Designing a minibinder against an Agenet domain-containing protein

The site on this Solanaceae Agenet domain-containing protein poses a mixed chemical problem. Its strands expose aromatic and aliphatic side chains, interspersed with charged residues and open backbone groups. A binder has to cover the greasy parts while leaving the polar ones a partner or access to water.

Target sequence: MSRSLQIGSNQRDRNEFSATPSIKNGNALRIINEYEKGDEVEVASQELGFIGSYYAATIICSTGDDYYRIKYKTLLTDDESEPLEDVFSAPEIRPVPPHQHETMSENGFRLYDMVDVFDNDGWWFGFISAKVGDEYYVYFPTTADNIAYPPHALRFHQEWSNGKWIFLPRQGKIFNLY

Starting binder, 78 residues: MSKEEKKKEILKKIRKSAKKLKKLFKENGFSVEMEEAVDEMLKYAEKNKDNLDALDGALEILEYYEEQVKKLEEEEKQ

A model of the two together, with the target as the first chain:
């Protein structure tokens, strides 16, 4: 299965098809996502088949109305001459998660730990389903895939919620499922 | 209590904890993939229900996440 992402960057159209007007009340107004030139971010893929993955990028500039031009860290143009650029709305953008200390990964992962897997230039959410030798199997809820990865391809999953990172990893023993 | 009775009791607790955790995730604005992961963890635990260590591990992590989200809720009230 090809996971190459070819995001054609055109000016995003207005939100005339939004089901809800921009008027918000209560909790929705607590979430303010403002980015500046040079910010390192992750952008949520909008490509069919890639929903749920995030790609590292840098903010180039605001293009108005909560839209931002970004430059991908690893994705390139079709001729591979330069980093690919695209435009994303603020809800499709999140900061890069806080750095995870190496001693956490040296303790290994346990069954059911929630992780992000770096694969095909993007981060994919899943959970640990087994350990075989030096690799971990990760089950991906969105695709139902169950695939082995080396430890260096994994990071503990963190949730971006209400304008902050929530860190839920636990410490503990590694165990075998089989 | 027999091992079979213990496995059934733990599995019942896993189901209850999974339902509660999904609700907590939704109420606290976590991604839908987190809720899906809980559903898949439950399916995986049921598939491995004859393995007491696997059941203990599943309950431990679900209760851990539940406690962490509740702690987050308490911090946000302050």
């Amino acid at each position: 299965m090809s996971r190459s992402l070819q995001i054609g960057s055109n000016q995003r159209d207005r939100n005339e098809f939004s089901a809800t007007p921009s008027i918000k009340n209560g909790n929705a107004l607590r979430i303010i996502n403002e980015y500046e030139k040079g910010d390192e971010v992750e952008v949520a893929s909008q490509e069919l088949g890639f929903i749920g993955s995030y790609y590292a990028a840098t903010i180039i500039c605001s293009t108005g109305d909560d839209y931002y031009r970004i430059k991908y860290k690893t994705l390139l143009t079709d001729d591979e001459s330069e980093p690919l650029e695209d435009v994303f709305s603020a809800p499709e953008i999140r900061p890069v998660p806080p750095h995870q200390h190496e001693t956490m990964s040296e303790n290994g992962f346990r069954l059911y730990d929630m992780v992000d897997v770096f694969d095909n230039d993007g981060w994919w959410f899943g959970f640990i389903s087994a350990k075989v030798g030096d690799e971990y199997y990760v089950y991906f809820p969105t695709t139902a895939d169950n695939i082995a990865y080396p430890p260096h391809a994994l990071r503990f999953h963190q949730e971006w919620s209400n304008g902050k990172w929530i860190f839920l990893p636990r410490q503990g023993k590694i165990f075998n499922l089989y | 209590m027999s091992k079979e009775e213990k496995k059934k009791e733990i599995l019942k607790k896993i189901r209850k904890s999974a339902k509660k955790l999904k609700k907590l995730f939704k109420e606290n604005g976590f991604s839908v993939e987190m809720e899906e992961a809980v559903d898949e963890m439950l399916k995986y635990a049921e598939k491995n229900k004859d393995n007491l260590d696997a059941l203990d591990g599943a309950l431990e992590i679900l209760e851990y996440y539940e406690e962490q989200v509740k702690k987050l809720e308490e911090e946000e009230k302050q």

Structures and outcomes alike come from computer prediction, and nothing is measured in a lab.

At the start, the binder's second helix crosses target Tyr112, Met114, Phe125 and Phe127, and its third runs along target Ile166, Leu168 and Arg170. The turn after its first helix hydrogen-bonds to target Glu159 and Ser161. Each step modifies the parent sequence, meaning the best design so far, and is compared with it.

Step 1. Glu33→Leu replaces a second-helix acid that rests against target Phe125. The design scores above the parent sequence, and the substitution is kept. Leucine holds that contact and adds target Gly52, probably because a hydrocarbon suits this aromatic surface better than a charge does.

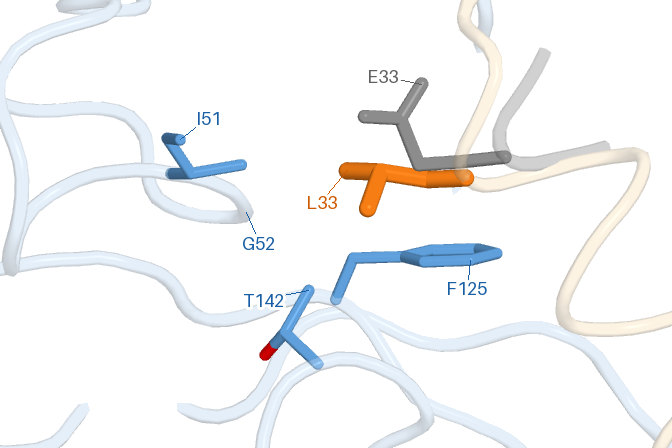
Glu33→Leu near target Gly52 and Phe125, with the old side chain gray, the new one orange and target residues blue. The close-ups each come from a single predicted structure, whose polar contacts are dashed; only those that persist from model to model count as bonds in the text.

Step 2. Phe25→Trp enlarges a first-helix ring that touches target Phe167. Predicted affinity falls sharply, so phenylalanine stays. Tryptophan reaches target Met114 as well as Phe167, which leaves the loss unexplained by the contacts.

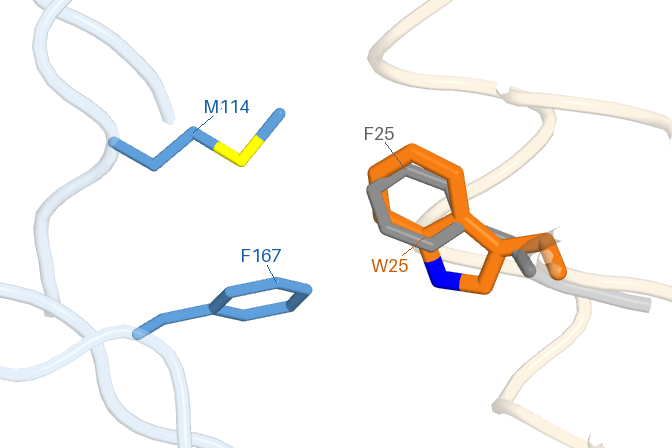
Phe25→Trp beside target Met114 and Phe167.

Step 3. Gln68→Leu removes a third-helix amide lying against target Phe167. It comes out ahead in the prediction and joins the parent sequence. Leucine settles against target Leu168, as does binder Met34, suggesting a better-fitted nonpolar cluster. Backbone groups of target Ser161 and Pro169 also regain hydrogen bonds lost in step 1.

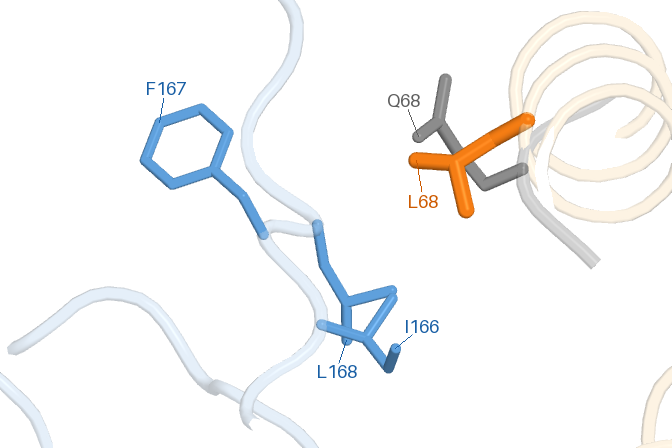
Gln68→Leu with target Ile166, Phe167 and Leu168.

Step 4. Met34→Tyr alters a second-helix residue nestled among target Met114, Phe125, Glu159 and Leu168. It scores below the parent sequence and is dropped. Tyrosine hydrogen-bonds to target His157 and Glu159, but the binder moves and its turn loses the backbone bonds to Glu159 and Ser161. The rigid ring may be too bulky here.

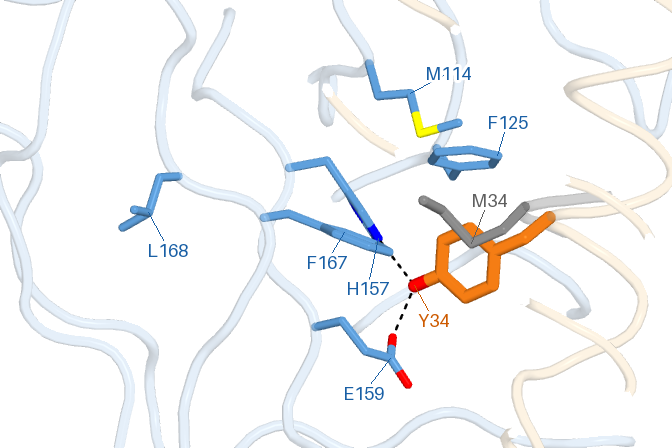
Met34→Tyr among target Met114, Phe125, His157 and Glu159.

Step 5. Met41→Phe puts a ring where the second helix meets target Tyr112, Met114 and Phe127. The variant comes out far behind in the prediction, and methionine remains. Phenylalanine misses Met114, and binder Tyr44 loses its hydrogen bond to target Ser129. A flexible chain likely fits between these side chains more easily.

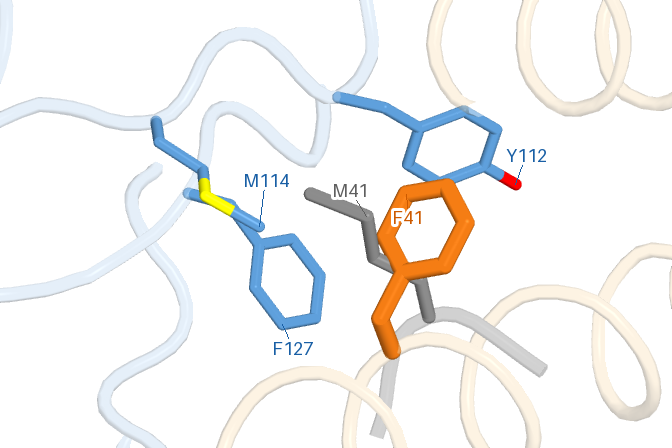
Met41→Phe facing target Tyr112, Met114 and Phe127.

Step 6. Met34→Ala and Tyr44→Arg come together in the second helix. The methionine touches target Met114, Phe125, Glu159 and Leu168, and the tyrosine touches Tyr112 and Ser129. Predicted affinity falls, and neither is kept. Alanine only grazes target Met114 and Phe125, while arginine lies against Tyr112 and Phe127. Lost packing at position 34 is a plausible cause, though the effects cannot be separated.

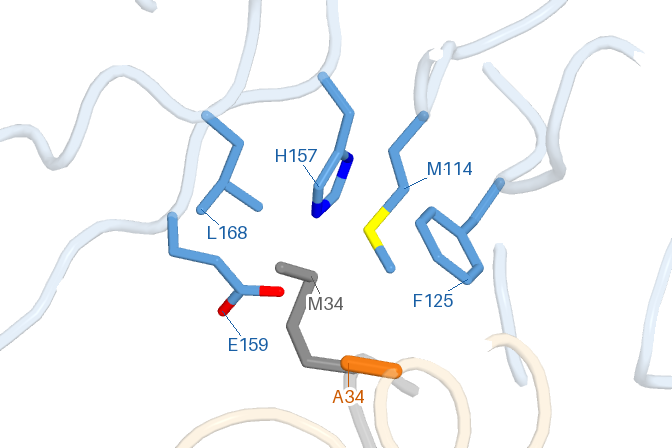
Met34→Ala with target Met114, Phe125, Glu159 and Leu168.

Step 7. Tyr44→Asp removes the ring that contacts target Tyr112 and hydrogen-bonds to the Ser129 backbone. The result is about level with the parent sequence, which stands. Aspartate touches and hydrogen-bonds to Tyr112, perhaps compensating for what the ring supplies.

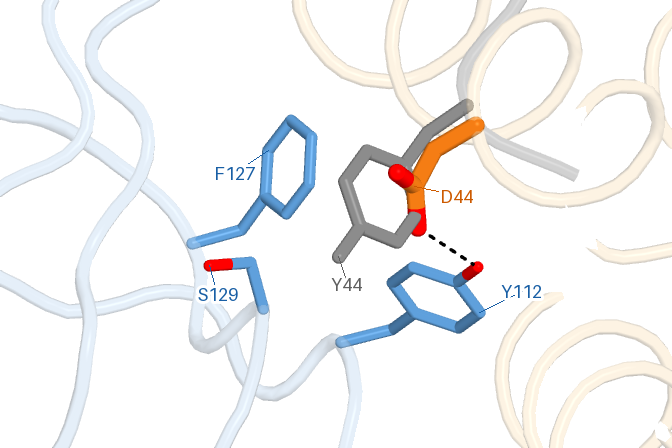
Tyr44→Asp near target Tyr112, Phe127 and Ser129.

Step 8. Asn28→His and Ser31→Lys alter the binder's turn, where the asparagine's backbone bonds to target Ser161 and the serine bonds to Glu159 through both backbone and side chain. The pair scores far below the parent sequence and is discarded. The binder can no longer be placed reliably. Disruption of the turn is possible, but neither substitution can be singled out.

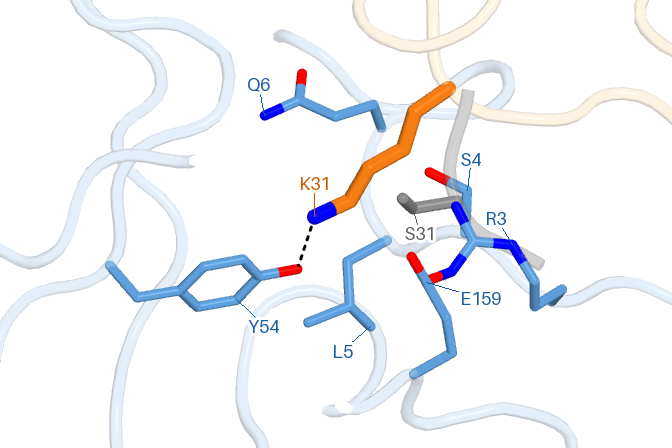
Ser31→Lys with target Tyr54, Glu159 and Arg3 through Gln6.

Step 9. Met34→Glu introduces an acid where methionine meets target Met114, Phe125, Glu159 and Leu168. Predicted affinity falls steeply, and the parent sequence is retained. No dependable binding arrangement emerges. Burying a carboxylate among nonpolar groups and beside another acid is probably costly.

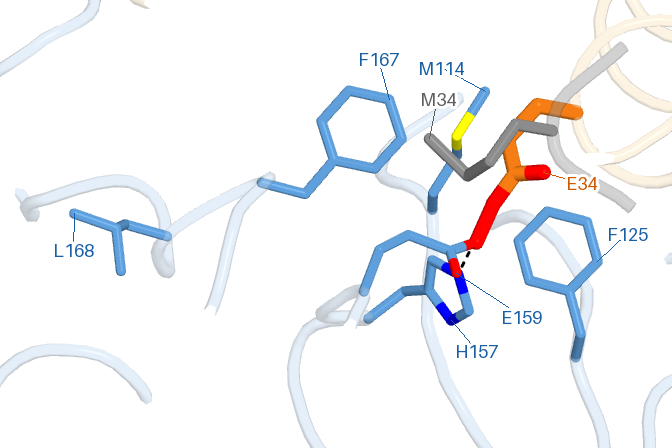
Met34→Glu amid target Met114, Phe125, Glu159 and Leu168.

Step 10. Leu68→His exchanges the side chain touching target Leu168 for a polar ring. It comes out behind in the prediction, so leucine stays. Histidine still reaches Leu168, but binder Met34 trades that contact for target His157. Like glutamine, histidine seems less suited than leucine to this greasy spot.

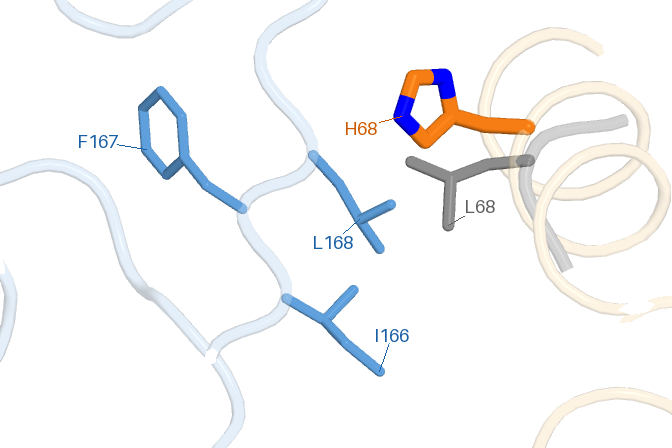
Leu68→His beside target Ile166, Phe167 and Leu168.

Step 11. Ala45→Leu extends a second-helix residue that just brushes target Tyr112. Predicted affinity is essentially unchanged, and alanine is retained. Leucine makes equally marginal contact, suggesting that extra bulk here finds little to cover.

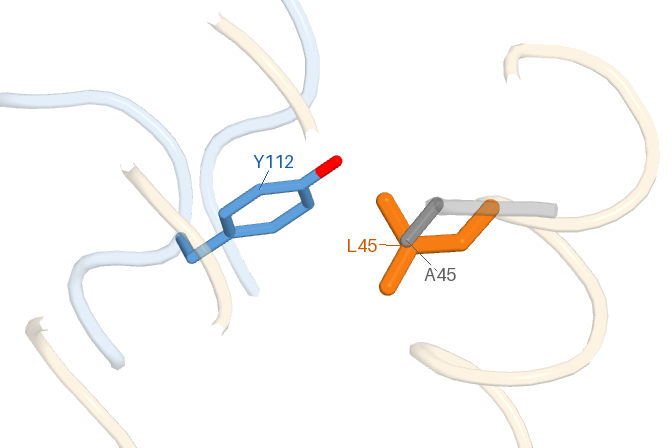
Ala45→Leu near target Tyr112.

Step 12. Phe30→Ile changes a loop residue against target Glu159 and Ile166, while Leu33→Tyr changes the contact with target Gly52, Tyr54 and Phe125. The design scores far below the parent sequence and is set aside. Isoleucine adds target Phe167, and tyrosine meets target Ile51 and Gly52 but leaves both aromatic rings. The binder shifts and its turn loses backbone hydrogen bonds, a likely penalty that either substitution could cause.

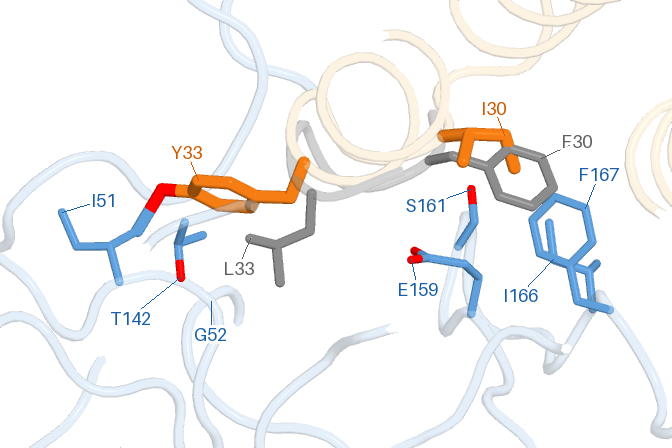
Leu33→Tyr and Phe30→Ile with target Ile51, Gly52, Glu159 and Ile166.

Step 13. Leu33→Ile accompanies Asp53→Leu in the third helix. The original leucine touches target Gly52, Tyr54 and Phe125, whereas the aspartate only skims target Leu111. Predicted affinity falls heavily, and both are rejected. Isoleucine loses target Tyr54, binder Leu53 finds no lasting partner, and the binder repositions. Altered branching or loss of the acid could be responsible.

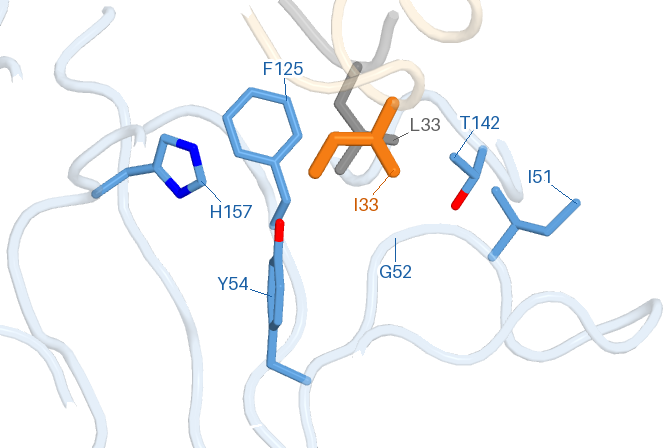
Leu33→Ile near target Gly52, Tyr54 and Phe125.

Step 14. Glu27→Lys and Glu60→Lys reverse two charges. The first acid has no regular target partner, and the second forms a salt bridge from the third helix to target Arg110. The pair comes out far behind in the prediction and is dropped. Neither lysine holds a target contact, and in the displaced binder Met41 leaves target Tyr112 and Met114. Repulsion near Arg110 is a reasonable explanation, although position 60 is not tested alone.

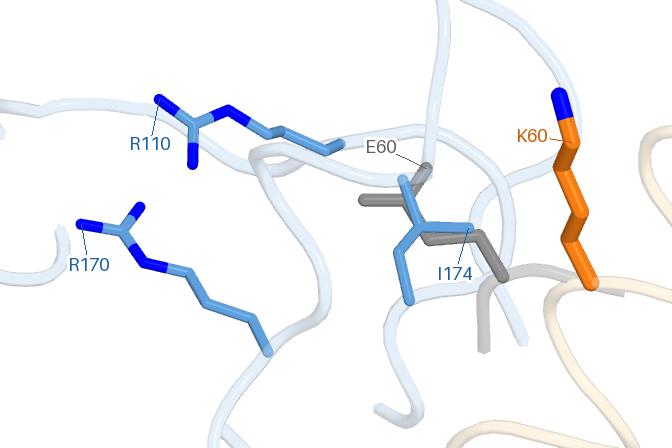
Glu60→Lys with target Arg110 and Arg170.

Step 15. Ile61→Leu and Glu76→Lys both fall in the third helix, where the isoleucine contacts target Tyr112 and Arg170 and the glutamate pairs with target Lys164. The variant scores below the parent sequence and is not kept. Leucine has the same neighbours, while lysine loses the salt bridge and merely grazes target Asn162. Binder Glu60 also loses target Arg110, so weaker charge pairing may be the cost, whichever substitution drives it.

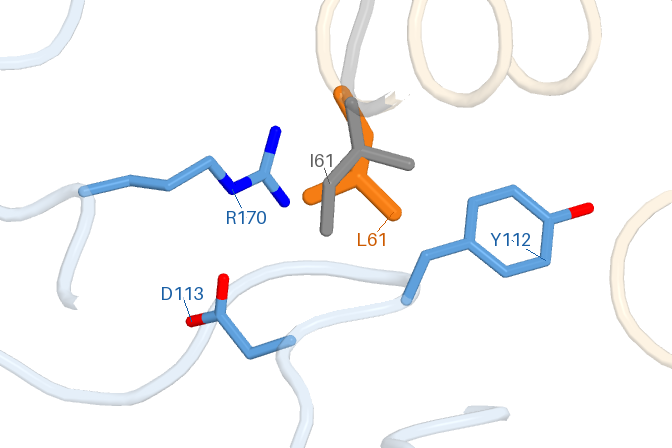
Ile61→Leu beside target Tyr112 and Arg170.

Step 16. Tyr44→Met replaces the ring against target Tyr112 and Ser129, and Gly57→Glu adds a side chain where the third helix lightly meets Tyr112. Predicted affinity rises, and both enter the parent sequence. Methionine spans target Tyr112, Phe127, Ser129 and Tyr139. Glutamate forms salt bridges with target Arg110 and Arg170 and rests against Leu111 and Tyr112. Broader packing, charge pairing or both may account for the gain.

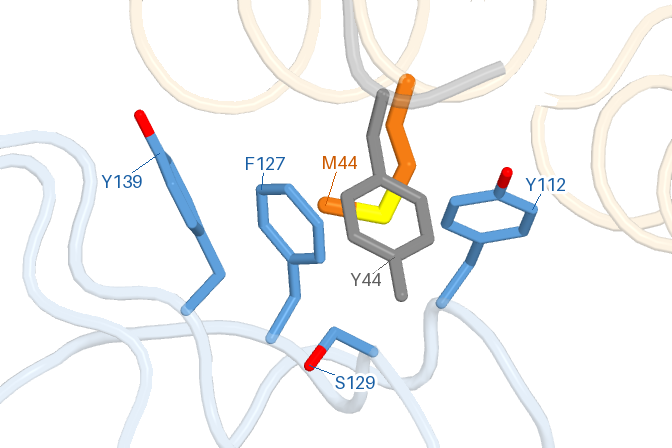
Tyr44→Met among target Tyr112, Phe127, Ser129 and Tyr139.

Step 17. Leu68→Pro changes the third-helix contact with target Leu168. It comes out behind in the prediction, and leucine remains. Proline touches target Ile166 and Phe167 instead, and the binder's turn loses its bonds to target Ser161. Lacking a backbone amide hydrogen, proline may distort the helix as well as fit the patch less closely.

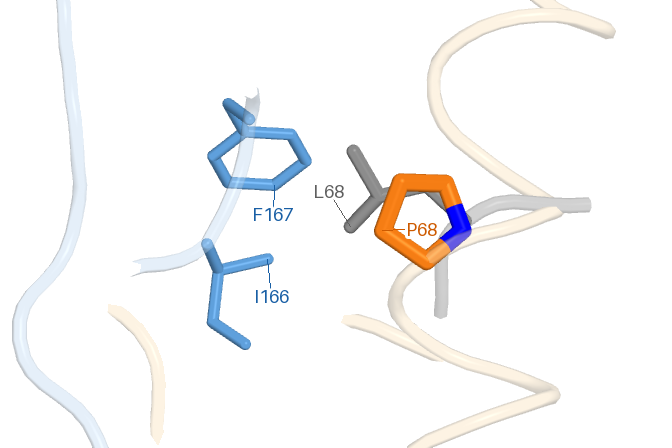
Leu68→Pro near target Ile166 and Phe167, with the old binder overlaid on the new pose.

The best design carries Glu33→Leu, Tyr44→Met, Gly57→Glu and Gln68→Leu. It scores far above the start, and its interface is predicted with confidence.

Final sequence: MSKEEKKKEILKKIRKSAKKLKKLFKENGFSVLMEEAVDEMLKMAEKNKDNLDALDEALEILEYYEELVKKLEEEEKQ

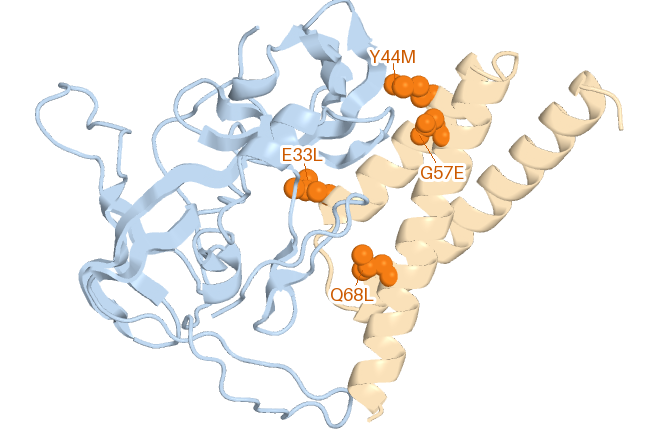
The final complex, with the target pale blue, the binder pale orange and side chains that differ from the start as orange spheres.

The predictions favor aliphatic side chains of well-matched shape over this target's nonpolar surface: binder Leu33 on target Phe125, binder Leu68 on target Leu168, and flexible methionines at 34 and 41 around target Met114. Binder position 44 is more tolerant, accepting tyrosine or aspartate, or methionine alongside Glu57.

Around that core, the favored design keeps binder residues 28 to 31 hydrogen-bonded to target Glu159 and Ser161. It also places acids at 57, 60 and 76 toward target Arg110, Arg170 and Lys164, although the evidence for the turn and the acids comes from paired substitutions. The predictions argue against tyrosine or glutamate at binder position 34, phenylalanine at 41, tryptophan at 25, and polar residues or proline at 68. Added contacts alone are a poor guide, especially when they come with a shifted binder and lost backbone hydrogen bonds.